Substitutions in a minibinder against protein-arginine-phosphatase

Target, from Clostridiales Family XVII. Incertae Sedis: MTTAIGRILFVCSGNTCRSPMAQALWAVKGTGVAAESAGVHAWPGQPATREAVQAVRAYGASLEAHRSRGLDQVTADPDLVLTMTAGQARAVAAARPEWAGRVHPLTAYVGETGDIPDPIGQGDAAYRDLARELWRLLDRLAARLAADNHGSRPPPGPFSG

Starting binder, 84 residues: QEKGVLVKIKVKMEGGTLKVEFIMKADGDSMQFNKEIKNEEDIEEIKRRLDKFIKFEVKDPEVYRRMKRFLRRLVRRLRRRLRR

This is the structural model for those sequences.
């Protein structure tokens, strides 16, 4: 009985900063695992913030075409849902109960603790710091997924029954 | 004012169009949007989305009540401006 992770959904609040940055940075790592993003409180159709677009360029990533979307607009069923905060993981499990067993805070999934802070309103340096931290966490994620996709079962989310 | 909730809002008529620019940051999460308000349905969507954000993200009961009052006043302001 084997479950491979082929599709990740990154989730934050507005889907204009943290989760689109994670999606774009993940795409550059070339792991073969697809990623999308969404927000718990997203207003649909908003661009990524200017600071987010600029911050990911240092990594060869692009966000110019990004448009925000809510959880209800996600149609492809994710194998893994990774949130920027523990509160967002709870919100996803409430809004999409069919995903509850697949939802984890990103830091927890890679064996760390803490929330990934929201950089909004804090200027270009905060977004650069966020991009650097996400890049590091995504390295750990890539390593974790390489091991898990050799037949290991993903760990249950904090909301699995 | 950074401890619990930060709200930045600009409501203006620009070129005959009612526009709202909005940022709310509460307890480590945020919501932002720029929206042209064309009709009552746009105002109801703002109300619905902000109400949900406040319910899920504002943890201090006193701040919660203030934000609910703020939302009611914002909706009334937008309705008055739309009907002028």
């Amino acid at each position: 009985m084997t479950t491979a992770i082929g599709r990740i959904l990154f989730v934050c609040s507005g889907n204009t900063c943290r989760s689109p940055m994670a999606q774009a940075l993940w795409a550059v790592k070339g792991t073969g695992v697809a990623a999308e993003s969404a927000g718990v409180h997203a207003w649909p159709g908003q661009p990524a913030t200017r600071e987010a677009v600029q911050a990911v360029r240092a990594y060869g990533a692009s966000l110019e075409a990004h448009r925000s979307r809510g959880l209800d607009q996600v149609t492809a069923d994710p194998d893994l849902v990774l949130t920027m905060t523990a509160g967002q993981a709870r919100a996803v499990a409430a809004a999409r109960p069919e995903w509850a067993g697949r939802v984890h805070p990103l830091t927890a999934y890679v064996g760390e603790t803490g929330d990934i802070p929201d950089p909004i309103g804090q200027g270009d340096a905060a977004y650069r710091d966020l991009a650097r931290e996400l890049w590091r966490l995504l390295d750990r994620l890539a390593a974790r997924l390489a091991a898990d996709n050799h037949g290991s079962r993903p760990p249950p989310g904090p909301f699995s029954g | 004012q950074e401890k619990g909730v930060l709200v930045k809002i600009k409501v203006k008529m620009e070129g005959g169009t009612l526009k709202v620019e909005f940022i709310m940051k509460a307890d480590g999460d945020s919501m932002q949007f720029n929206k042209e308000i064309k009709n009552e349905e746009d105002i109801e969507e703002i109300k619905r989305r902000l109400d949900k954000f406040i319910k899920f993200e504002v943890k201090d009961p006193e701040v919660y009540r203030r934000m609910k009052r703020f939302l009611r006043r914002l909706v009334r302001r937008l309705r008055r401006r739309l009907r002028r």

The site consisted mostly of target loops. The binder's third strand lay against target Ser13, Gln46, Asp118 and Ile120, while its helix covered target His41 to Pro44. All structures and binding effects described here were computed, not measured. Each design was made from the best so far, called the parent. Substituted residues are always the binder's, and the residues they touch are the target's.

The first design was Met31Tyr/Gln32Met. Met31 had grazed His41, and Gln32 had rested on Ile120. According to the prediction, the binder was no better or worse at holding the target, and the parent stayed. Tyr31 reached His41, Ala42 and Trp43, and Met32 still met Ile120, but the broader contact brought no evident benefit.

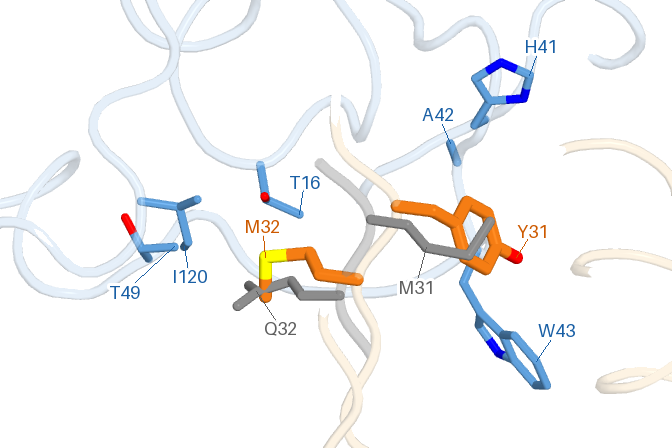
Met31Tyr/Gln32Met near target His41, Trp43 and Ile120, with old side chains gray, new ones orange and target residues blue. Here and below, any dashes link polar atoms that lie close in one sampled model; the discussion ignores those that don't recur across predictions.

Lys3Pro/Val58Pro changed two loop residues without steady target contact. Predicted affinity improved, and this became the parent. Neither proline held a contact, but binder Gly28 gained a backbone hydrogen bond to target Arg18, and binder Phe56 reached target Val40. Binder Asp29 lost its salt bridge to Arg18, and binder Arg49 and Glu57 lost hydrogen bonds. Stiffer loops may have reseated the binder.

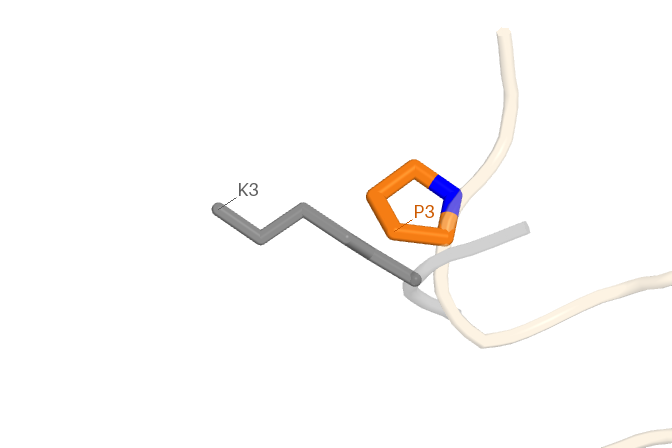
Lys3Pro, with no target residue near enough to draw.

In Phe33Gln/Asn34Met, the original phenylalanine had lain against Trp43 and Gln46, and the asparagine's backbone had bonded to Gln46. This binder was predicted to be a far weaker hit than the parent and was dropped. It had no reliable modelled placement. Losing the aromatic partner of Trp43 was a plausible cause, though Met34 may have contributed.

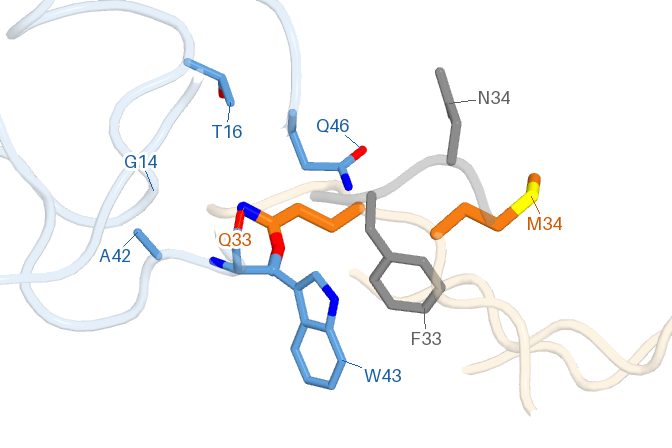
Phe33Gln/Asn34Met near target Trp43 and Gln46.

Arg49Val/Phe56Glu replaced helix residues that had touched Trp43 and Pro44, and Val40, His41 and Ala91, respectively. Put simply, the binder was expected to stick less tightly, so the parent remained. Its position was uncertain, but a carboxylate at 56 probably suited that partly nonpolar patch poorly.

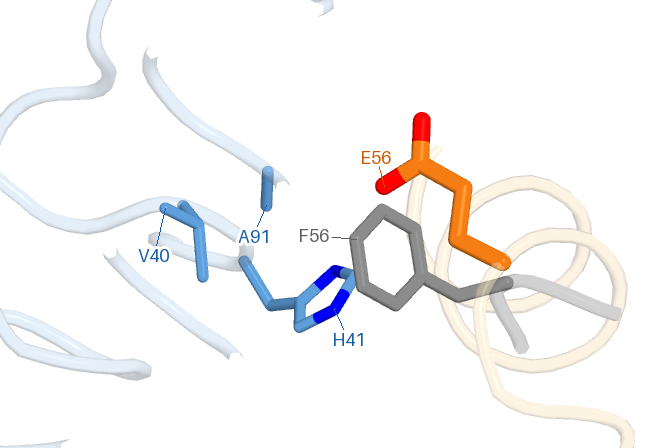
Phe56Glu near target Val40, His41 and Ala91.

Asp29Glu/Ser30Leu came next. Asp29 had leaned on Ser13 and His41, while Ser30 had hydrogen-bonded to Ser13 through its backbone and also to Asp118. The prediction made this binder far worse at holding the target, and it was discarded. No dependable arrangement emerged. Leucine lacks serine's hydroxyl and may have crowded this polar spot.

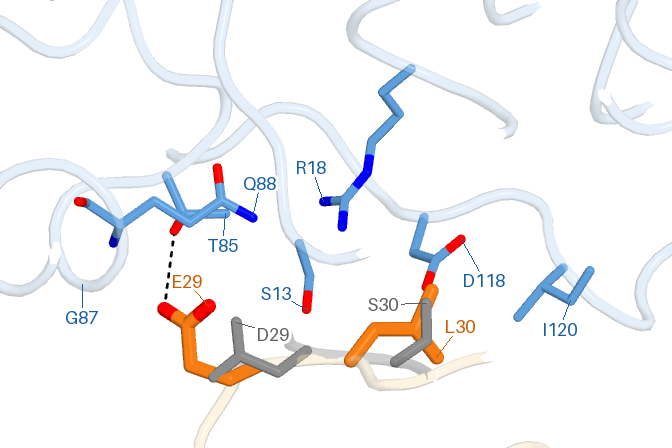
Asp29Glu/Ser30Leu near target Ser13, Arg18, Gln88 and Asp118.

Asp29Leu/Glu45Val altered the same aspartate along with a glutamate that had rested on Trp43. Predicted affinity was severely compromised, leaving the parent in place. The binder could not be placed with confidence. A nonpolar residue at 29 may have fitted its polar surroundings badly, or valine may have unsettled the helix.

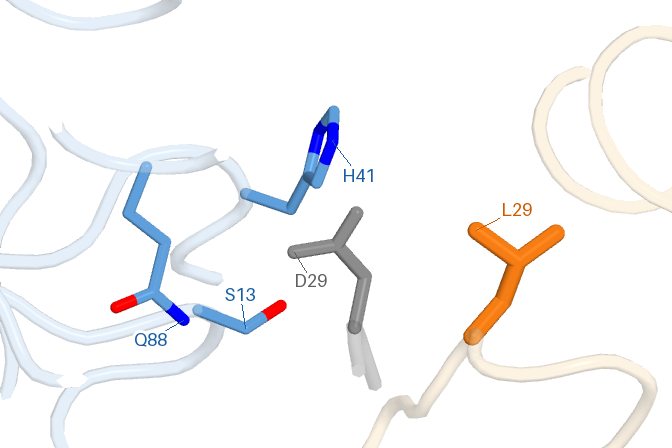
Asp29Leu near target Ser13, His41 and Gln88.

Lys25Ala/Lys35Asn/Glu45Asp/Arg49Ser shortened four side chains. Lys25 had bonded to the Asp118 backbone and lain along Asp118 and Ile120. The other three had touched Trp43, with Arg49 also reaching Pro44. The result was a far weaker predicted hit and was not kept. Its placement was unresolved, perhaps because two parts of the interface were thinned at once.

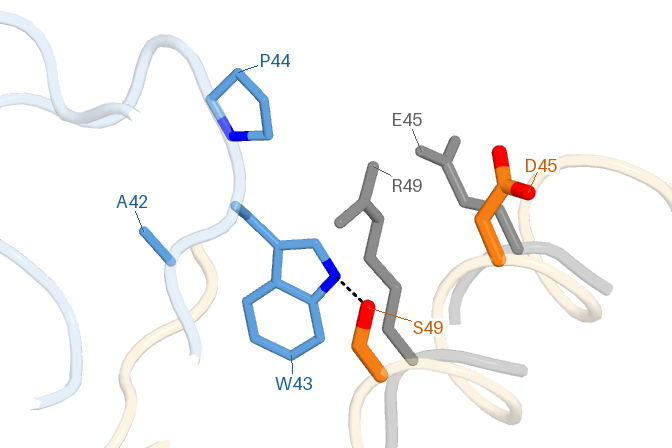
Glu45Asp and Arg49Ser near target Ala42, Trp43 and Pro44.

In Leu6Ile/Phe22Val/Asp29Asn/Glu57Val, Leu6 had brushed Ile120 and Gly121, and Phe22 had made no lasting contact. Asp29 had touched Ser13 and His41, and Glu57 had skimmed Gly87 and Arg90. This binder was expected to stick far more tightly and became the parent. Asn29 hydrogen-bonded to Gln88, and Val57 settled on His41. Binder Ser30 gained backbone bonds to target Gly14 and Asp118, and binder Lys25 bonded to the target's Ile120 backbone. Binder Phe56 drew back from Val40 and His41, and binder Gln32 lost a bond to target Thr16. Removing negative charge near Asp118 while staying polar may have helped, but no substitution was tested alone.

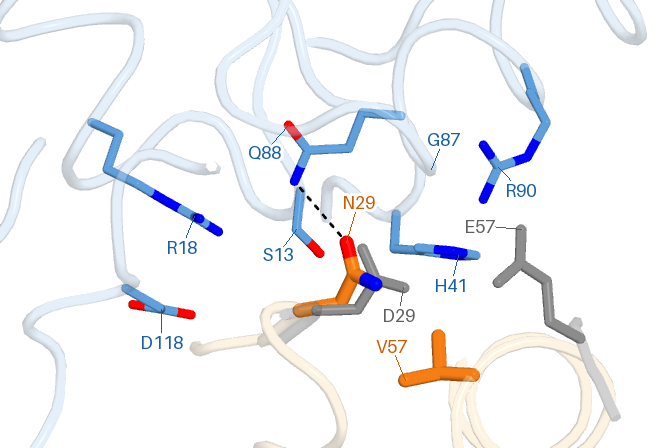
Asp29Asn and Glu57Val near target Ser13, His41, Gln88 and Asp118.

Ile46Val/Arg49Ala trimmed two residues that had touched Trp43, the arginine also meeting Pro44. According to the prediction, the binder held the target about as well as the parent, which was retained. Both smaller residues still reached Trp43, and binder Ile6 closed on target Ile120. The long, charged side chain at 49 therefore appeared dispensable here.

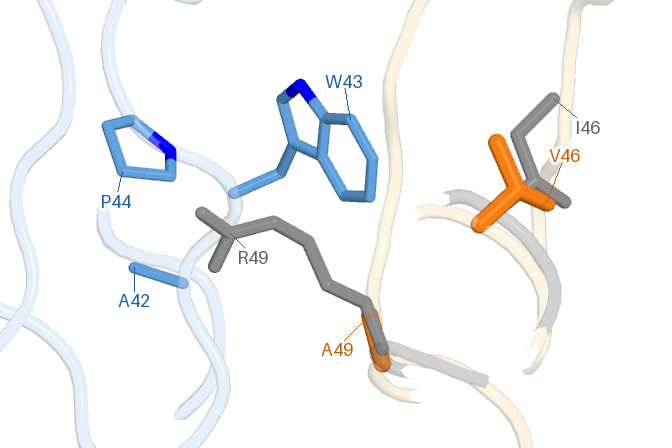
Ile46Val/Arg49Ala near target Ala42, Trp43 and Pro44.

Met31Phe/Ile46Leu changed residues that had rested on His41 and Trp43, respectively. Computed affinity fell sharply, and the design was set aside. Both new residues touched Trp43, but binder Ser30 lost its backbone bond to target Asp118, and binder Phe33 left target Gln46. The strand may have shifted. Tyrosine at 31 had been tolerated in an earlier parent, so a ring alone was not a clear explanation.

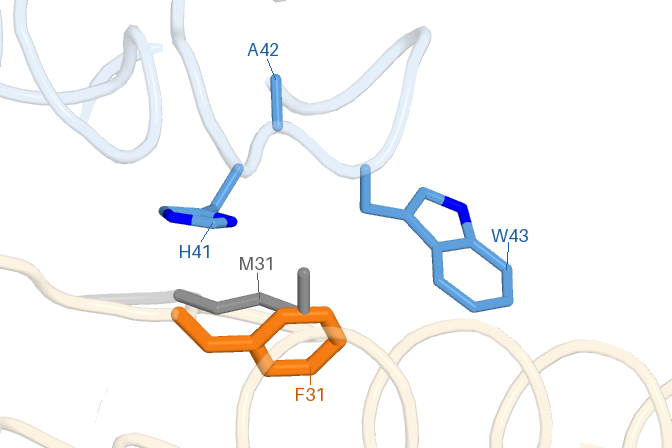
Met31Phe near target His41, Ala42 and Trp43.

Gln32Glu/Phe53Met replaced a glutamine lying on Ile120 and a phenylalanine lying on His41. The binder was modelled as a far weaker hit, and the parent stood. No trustworthy placement was found. Since neutral methionine had been tolerated at 32, the new charge was a suspect, as was the lost ring against His41.

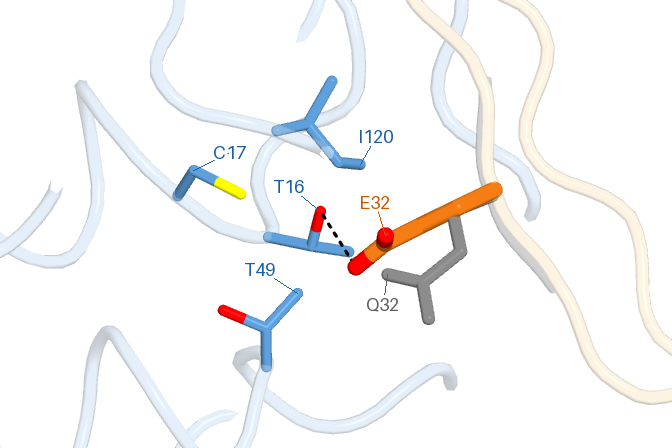
Gln32Glu near target Thr16, Cys17, Thr49 and Ile120.

In Lys35Val/Ile37Val, the lysine had touched Trp43 and the isoleucine had lacked a steady contact. Put simply, the pair was predicted to make the binder stick more tightly, and it was carried forward. Val35 kept the Trp43 contact, while Val37 made none. Binder Met31 also reached Trp43, and binder Ile6 replaced binder Ile23 against target Ile120. Valine favors strands and may have given the indole a firmer nonpolar surface.

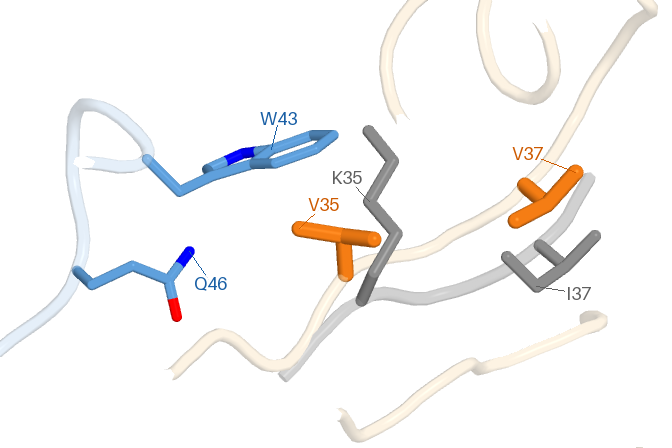
Lys35Val/Ile37Val near target Trp43 and Gln46.

Lys52Glu/Phe56Ile changed two helix residues that had only grazed His41, with Lys52 also brushing Val40. The prediction made the binder worse at holding the target, so the parent stayed. Ile56 rested on His41, Glu52 held no contact, and binder Met31 left Trp43 while binder Ile23 regained Ile120. These small exchanges did not clearly explain the result.

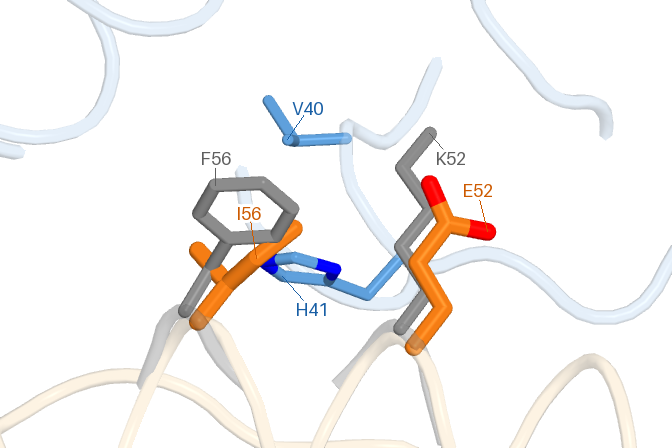
Lys52Glu/Phe56Ile near target Val40 and His41.

Phe33Gln/Glu45Pro altered two neighbors of Trp43, of which Phe33 had also touched Gln46. Predicted affinity was badly compromised, and the design was dropped. The binder again lacked a reliable position. Besides the loss of the ring at 33, proline probably disturbed the helix.

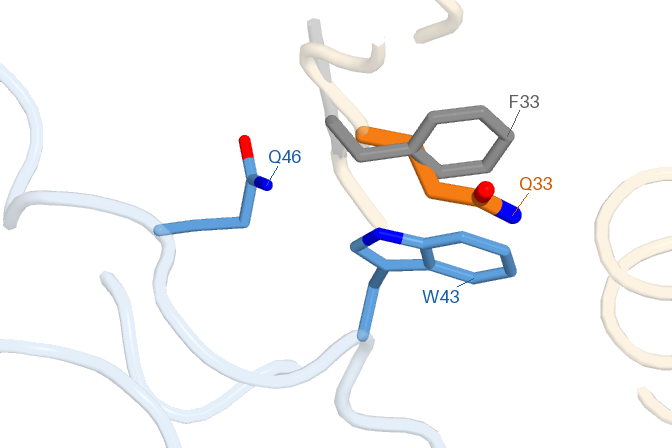
Phe33Gln near target Trp43 and Gln46.

Pro3Gly/Phe33Leu replaced a proline that had skimmed Gln122 and the phenylalanine against Trp43 and Gln46. This was a far weaker predicted hit than the parent and was not kept. Gly3 held no contact, Leu33 reached only Trp43, and binder Ile23 took over from binder Ile6 at Ile120. Leucine may have been a poor stand-in for the flat ring, though glycine could also have loosened the loop.

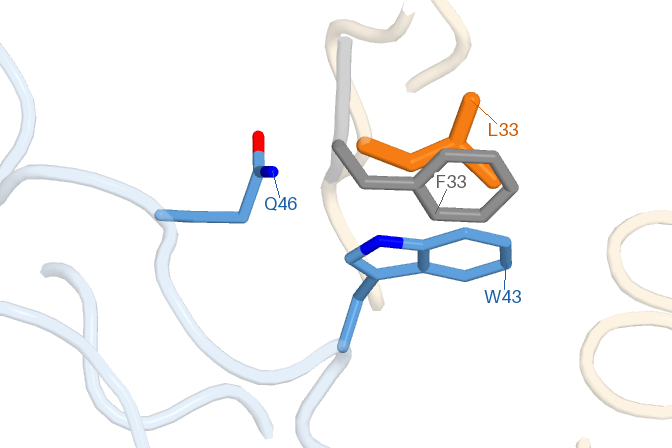
Phe33Leu near target Trp43 and Gln46.

The best design carried Lys3Pro/Leu6Ile/Phe22Val/Asp29Asn/Lys35Val/Ile37Val/Glu57Val/Val58Pro. It was predicted to bind far better than the starting binder, with a confidently modelled interface.

Its sequence: QEPGVIVKIKVKMEGGTLKVEVIMKADGNSMQFNVEVKNEEDIEEIKRRLDKFIKFVPKDPEVYRRMKRFLRRLVRRLRRRLRR

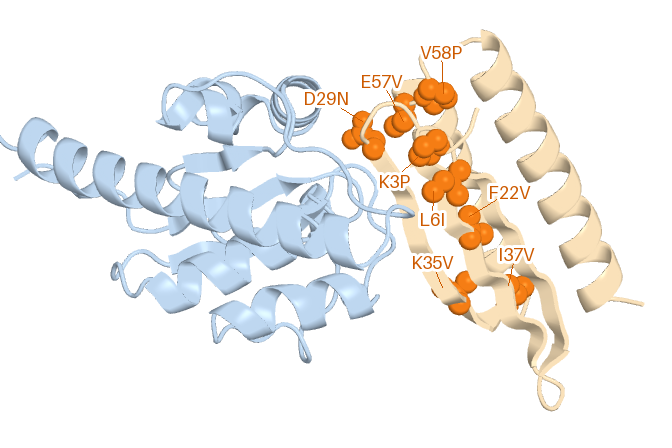
The final complex, with the target pale blue, the binder pale orange and side chains that differ from the start as orange spheres.

The predictions favored a largely nonpolar cradle around target Trp43, formed by binder Met31, Phe33, Val35 and Ile46, with Glu45 and Arg49 alongside. Smaller residues were tolerated together at 46 and 49. Target His41 was covered by binder Met31, Phe53 and Val57, and target Ile120 by binder Ile6 and Lys25. The polar part of the site favored binder Gly28, neutral Asn29 and small Ser30, which hydrogen-bonded to target Arg18, Gln88, Ser13, Gly14 and Asp118. Binder Lys25 added bonds to the target backbone, and the backbone of binder Asn34 held target Gln46.

The predictions argued against replacing binder Phe33, putting leucine at 29 or 30, adding acidic residues at 32, 52 or 56, placing proline at 45, or shortening many contact residues at once. Every substitution was made alongside others, so these preferences remained inferences.